# Substitutions in a minibinder against GroES

The chain of the bacterial co-chaperonin GroES ends in a glutamate, an acidic residue at the tip of an otherwise hydrophobic stretch of strand. That strand, a neighbouring nonpolar surface and a long loop made up the site for a 64-residue minibinder.

Target sequence: MLRPLGDRVIIKVVELEEKTASGIVLPDSAKEKPQQGEVVAVGNGRIEDGKRVELDVKVGDQVIYSKYAGTEVKHDNQEYLILRESDILAIVE

Starting binder sequence: SAAANIRVRFLTPRPREMFYLLAFLIRQYPGAAARNIARQFLRRFPRTPESREYRRFGRRVANQ

Folding the sequences together gives this model.
């Protein structure tokens, strides 16, 4: 298993279906599409001012992250994406 | 309903990213869940000149 360091997070990409039921018109600025993934490993947090700052995400969380963020990595024939915590926009609980 | 109780923790402080999140989430979660998510967005998202457009969209979703 990969062990991310610091503020890094390893995710597996989740494919999503669009389910909007309304005729809501999105502004042009809303046409960029974040992506969703499932957290499979989290780092211990970064050190700030001599103190460890733990991550807000945990293994199993569904997270939404910036498109094109992260670095692809293959481990044990599985594809993962390594993100930094700052690439994660939200957690769906 | 239970679907309407979806809780979203918005982690980014940046208004444009929070707006992209809202747009993304309402496409994934229909009806009552979308309204609930929009209300969570409006509570989290401060009222500033930069957020005026984004908050207007959130109110439309919350009131649909």

All structures and outcomes described here were computed predictions, not laboratory measurements.

In the starting design, binder residues R7, R9, L11 and T12 ran alongside the target's last strand, forming backbone hydrogen bonds with its E93, I91 and L89. The binder's first helix laid L21, F24 and L25 against target I64, while its F19, Y20, I26 and R27 met the long loop. Each substitution was made in the best design so far and judged against it, and only improvements were carried forward.

## R9E

With R9E, the binder was predicted to bind the target more loosely. The arginine, in the binder's first strand, had formed salt bridges with target D56 and E93 and paired its backbone with I91. The glutamate could not be placed with confidence. Repulsion between the new carboxylate and the target's acidic side chains was a likely cause.

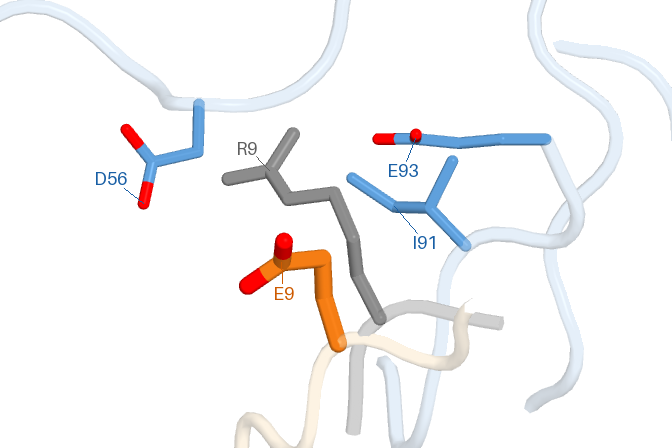
R9E, with the old side chain in gray, the new one in orange, and target D56, I91 and E93 in blue. Dashes in these pictures mark polar contacts in a single prediction; the text goes by what most predictions agree on, which may be fewer bonds.

## Y20L

Y20L altered the binder's first helix, and its predicted grip tightened. Tyrosine had rested against target S29, A30 and E32. Leucine kept A30 and E32, while binder E17 eased away from target L89. The lost contacts did not explain the gain, though a smaller aliphatic side chain may have fitted the loop more comfortably. Y20L was carried forward.

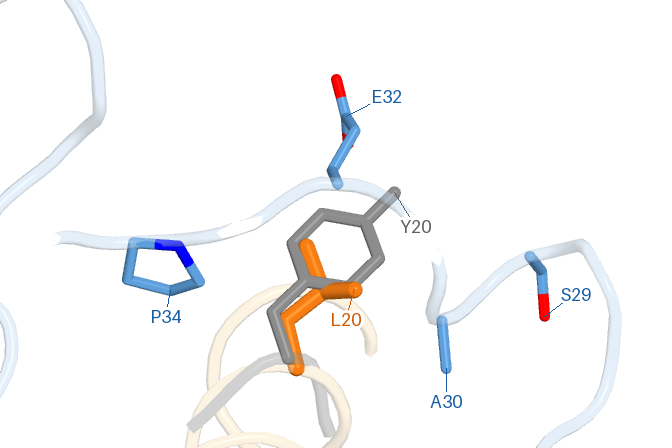
Y20L beside target S29, A30, E32 and P34.

## F45V

With F45V, the modelled binder held the target more firmly. Neither residue at this loop position made lasting contact with GroES, and binder R9 lost its hydrogen bond to the backbone of target D56. The interface thus offered no explanation, although an effect on the binder's own fold was possible. F45V joined Y20L in the best design so far.

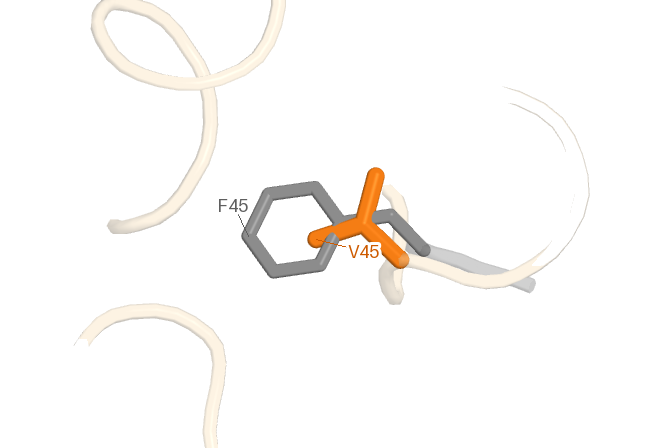
F45V, with no target residue near enough to be shown.

## A23V

The A23V variant was predicted to bind much like the best design so far. Alanine, in the first helix, had only grazed target L26 and A30. Valine settled against L26, but binder F19 lost its contact with target A30, so gain and loss may have cancelled. Alanine was retained.

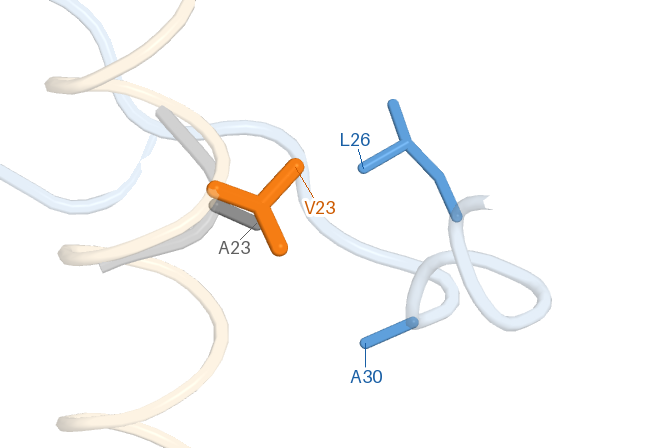
A23V beside target L26 and A30.

## P30S

P30S changed a binder loop and left the computed grip about as it was. Proline had brushed target K19 and T20, whereas serine made no persistent contact. Neither that light touch nor the rigidity of the ring appeared to matter much.

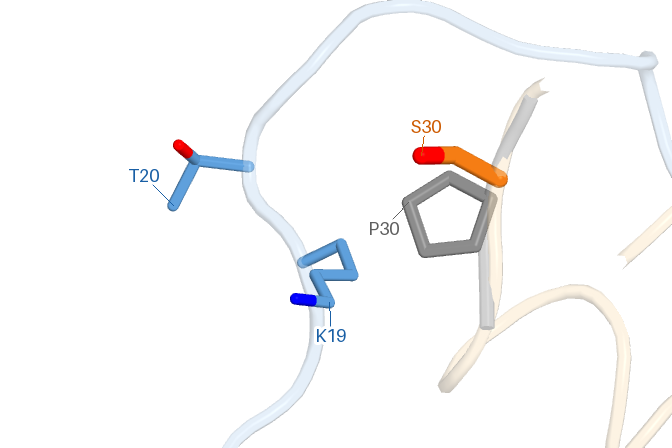
P30S near target K19 and T20.

## E17Y

With E17Y, the binder was expected to hold the target less firmly. The glutamate, in the first helix, had lain just within reach of target L89. Tyrosine found no stable partner, and binder T12 lost both its packing and its backbone hydrogen bond with L89. The bulky ring may have disturbed this end of the strand pairing.

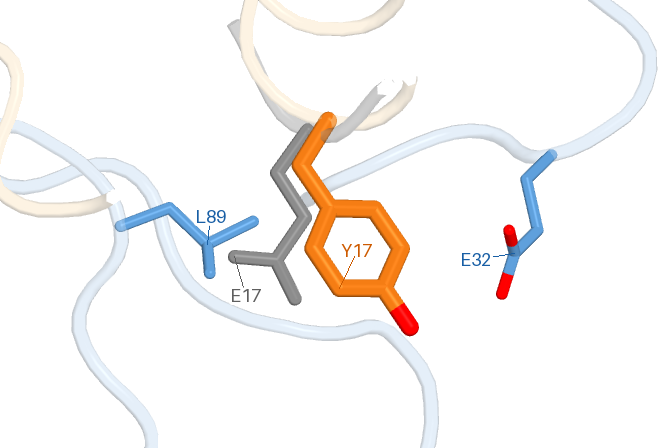
E17Y with target E32 and L89.

## I26T

The I26T variant bound more loosely in the prediction. In the best design so far, this first-helix isoleucine had made a backbone hydrogen bond to target T20. Threonine lacked that bond and only skimmed target I24. Being smaller, more polar and less suited to a helix, it may have supported the target's loop less well.

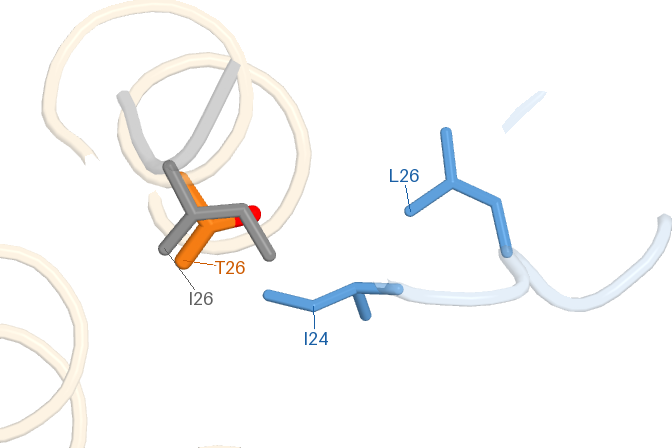
I26T with target I24 and L26.

## L21V

L21V shortened a side chain in the first helix, and the modelled grip tightened. Valine touched the same target residues as leucine: I64, L89 and A90. Elsewhere, binder L11 exchanged its packing against target L89 for D56 and I88, and binder L20 reached target P34. The more compact side chain perhaps let the surrounding surfaces settle together. L21V was carried forward with Y20L and F45V.

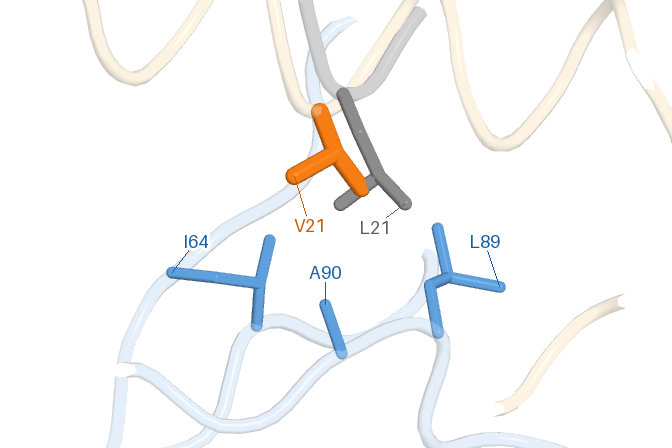
L21V against target I64, L89 and A90.

## R27K

With R27K, the binder was predicted to hold the target about as firmly. Lysine preserved this helix position's packing against target E18 and its backbone hydrogen bond with K19, but lost the E18 salt bridge and the contact with L26. Both side chains placed a positive charge near target K33, which may have limited the value of a cation here.

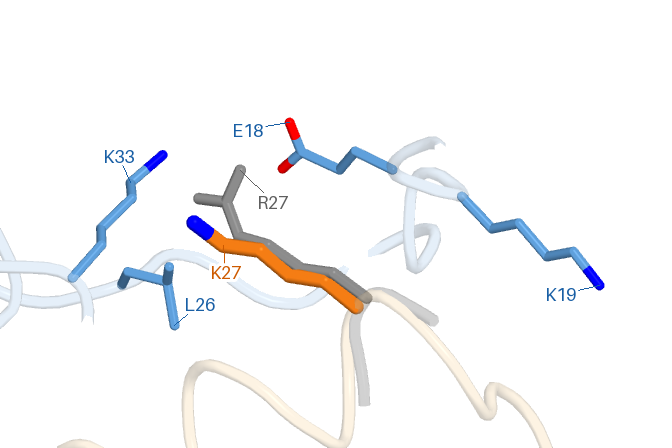
R27K among target E18, K19, L26 and K33.

## Y54F

For Y54F, computed binding was similar to that of the best design so far. Either ring, projecting from the third helix, scarcely reached target S29, and binder F19 gained a contact with that serine. The tyrosine hydroxyl seemed dispensable.

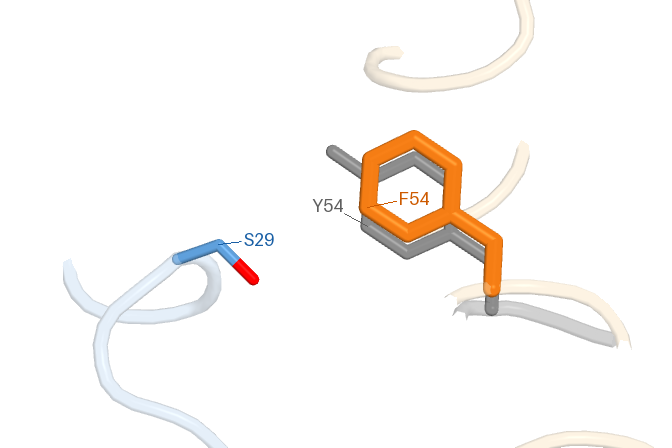
Y54F near target S29.

## F57M

F57M altered the third helix and left the predicted grip essentially unchanged. Phenylalanine had packed against target I24 and L26, while methionine only brushed I24, V25 and P27. Binder F19 came into contact with target L26, possibly compensating, and binder R7 lost its salt bridge with target E93.

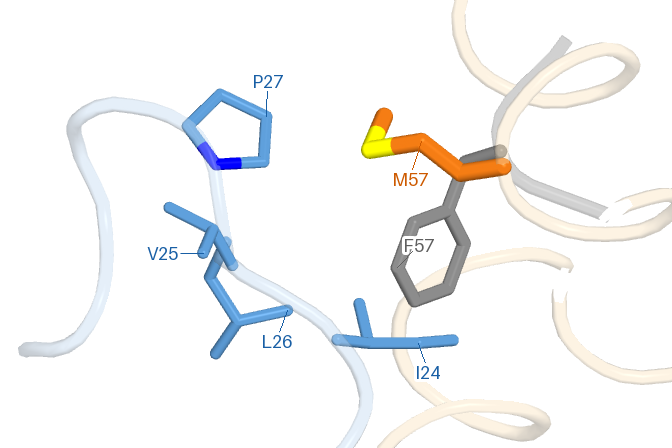
F57M beside target I24, V25, L26 and P27.

## Q64N

With Q64N at its last residue, the modelled binder held the target about as firmly as before. Asparagine lay against target I24, which glutamine had hardly reached. Binder F19 gained target S29, while the salt bridge from binder R7 to target E93 disappeared. The exchange brought no evident advantage.

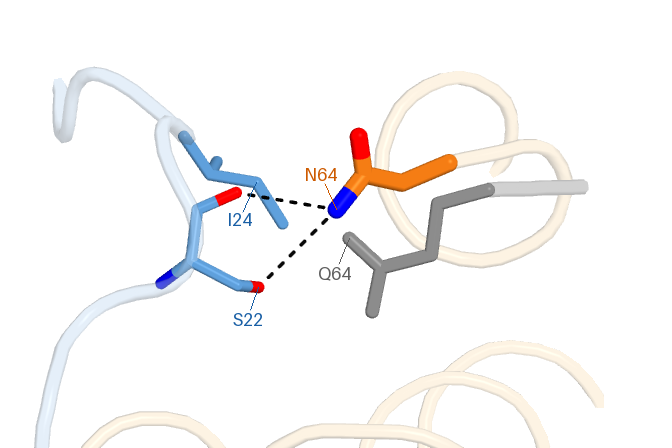
Q64N near target S22 and I24.

## R27N

The R27N variant was expected to bind about as tightly as the best design so far. Arginine's salt bridge with target E18, packing against E18 and L26, and backbone bond with K19 gave way to glancing contacts from E18 to A21. Relief of the repulsion from target K33 may have offset these losses. As with lysine, the salt bridge appeared unnecessary.

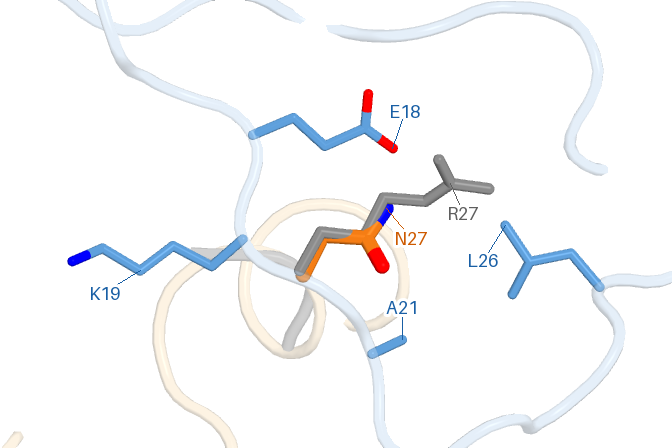
R27N among target E18, K19, A21 and L26.

## E53H

E53H removed a negative charge from the third helix, and the computed grip stayed much the same. Neither glutamate nor histidine engaged the target consistently, which suggested that this position lay outside the working interface.

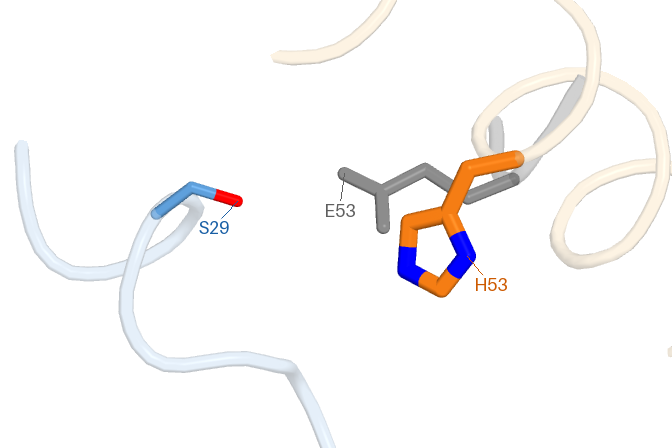
E53H with target S29.

## R9Q

With R9Q, the binder's predicted hold was about as firm as before. In the best design so far, R9 no longer formed its original salt bridges, and glutamine reproduced what remained: packing and backbone pairing with target I91. Taken with R9E, which was tried in the starting design, this suggested that avoiding a negative charge mattered more than supplying a positive one.

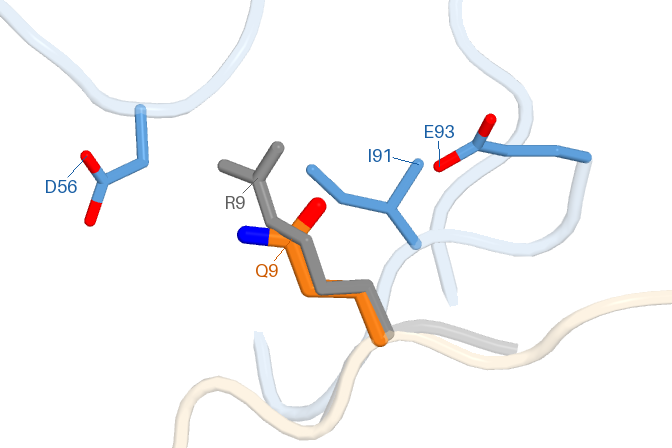
R9Q beside target D56, I91 and E93.

## I6V

For I6V, modelled binding stayed close to that of the best design so far. Both residues, just ahead of the binder's first strand, lightly touched target V92 and E93. Binder L11 lost its contact with target D56, but the shorter side chain carried no apparent cost.

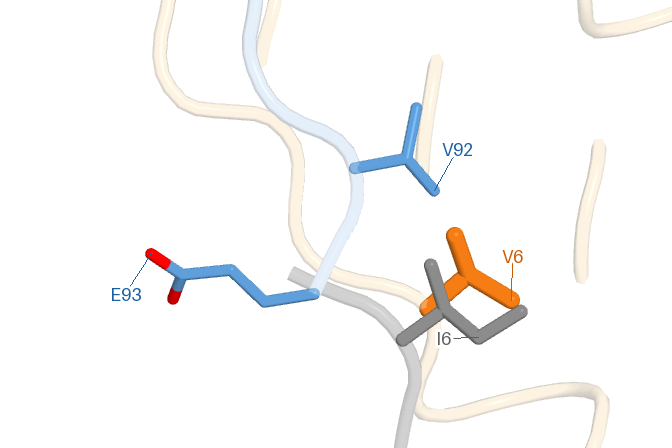
I6V near target V92 and E93.

## E17D

E17D shortened an acidic side chain on the binder, leaving the expected grip about as it was. Aspartate rested against target L89, as glutamate by then did again, and binder F19 picked up target S29. The contrast with tyrosine suggested that a modest-sized acid fitted beside the strand pairing where a large ring did not.

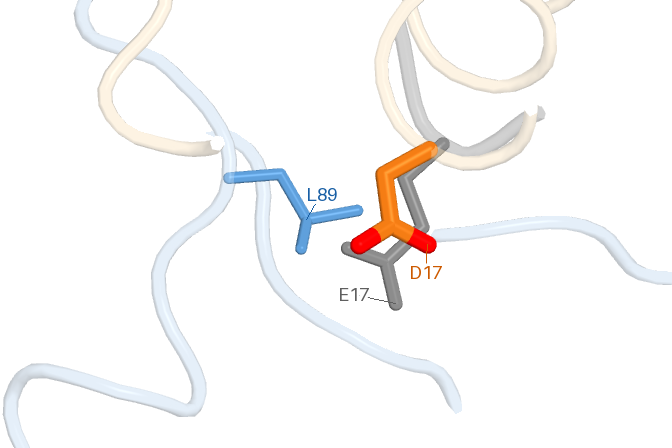
E17D beside target L89.

## Q64I

With Q64I, the binder held the target about as firmly in the prediction. Isoleucine turned glutamine's faint touch on target I24 into packing. Binder F19 gained target S29, and binder F24 lost target Q35. As with asparagine, closer contact did not help, perhaps because a chain end is too mobile to make a good anchor.

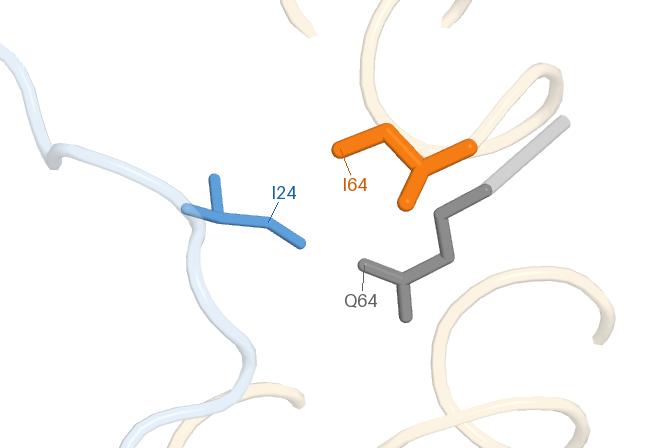
Q64I beside target I24.

## Y54Q

The Y54Q variant was predicted to bind much like the best design so far. Tyrosine's marginal contact with target S29 vanished, and glutamine established nothing lasting in its place. Together with Y54F, this implied that neither the hydroxyl nor the ring was required.

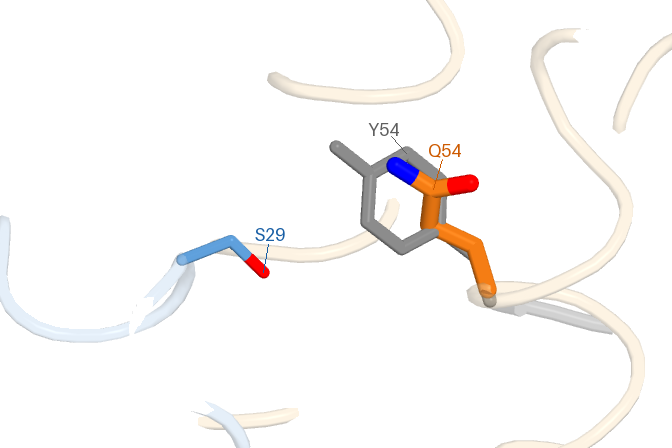
Y54Q with target S29.

## The design with Y20L, L21V and F45V

The best design overall carried Y20L, L21V and F45V. It ranked far above the starting design in predicted binding, and its interface was modelled with confidence.

Final binder sequence: SAAANIRVRFLTPRPREMFLVLAFLIRQYPGAAARNIARQFLRRVPRTPESREYRRFGRRVANQ

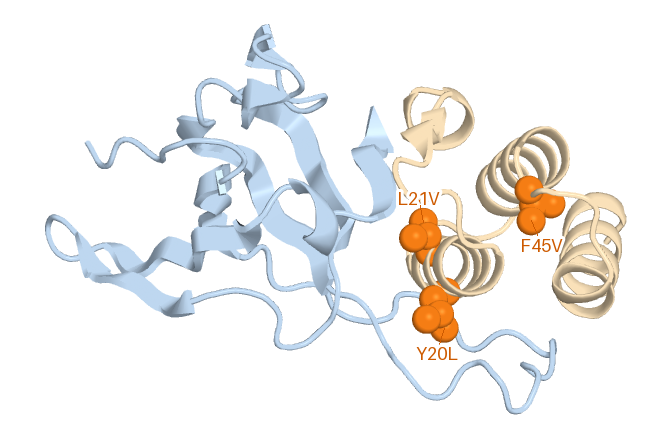
The whole final complex, with the target in pale blue, the binder in pale orange, and the side chains changed by Y20L, L21V and F45V as orange spheres.

## What GroES asked of a binder

The predictions favored a binder that paired with the target's last strand and covered the adjoining hydrophobic surface with a helix. Binder R7, R9, L11 and T12 supplied the backbone pairing with target E93, I91 and L89. Position 9 accepted arginine or neutral glutamine, and position 17, beside target L89, accepted either acidic residue.

On the helix, the predictions preferred compact aliphatic side chains at two positions: leucine at 20, against target A30, E32 and P34, and valine at 21, against target I64, L89 and A90. Binder F19, F24 and L25 added nonpolar packing, and binder R16 formed a salt bridge with target E32, though none of these was varied. Away from the interface, valine was favored over phenylalanine at 45 for reasons the contacts did not reveal. Binder positions 6, 23, 27, 30, 53, 54, 57 and 64 tolerated the substitutions tried without benefiting.

The features to avoid in the binder, by these predictions, were a negative charge at 9 facing target D56 and E93, a bulky ring at 17 beside the strand pairing, and a small polar residue such as threonine in place of the isoleucine at 26.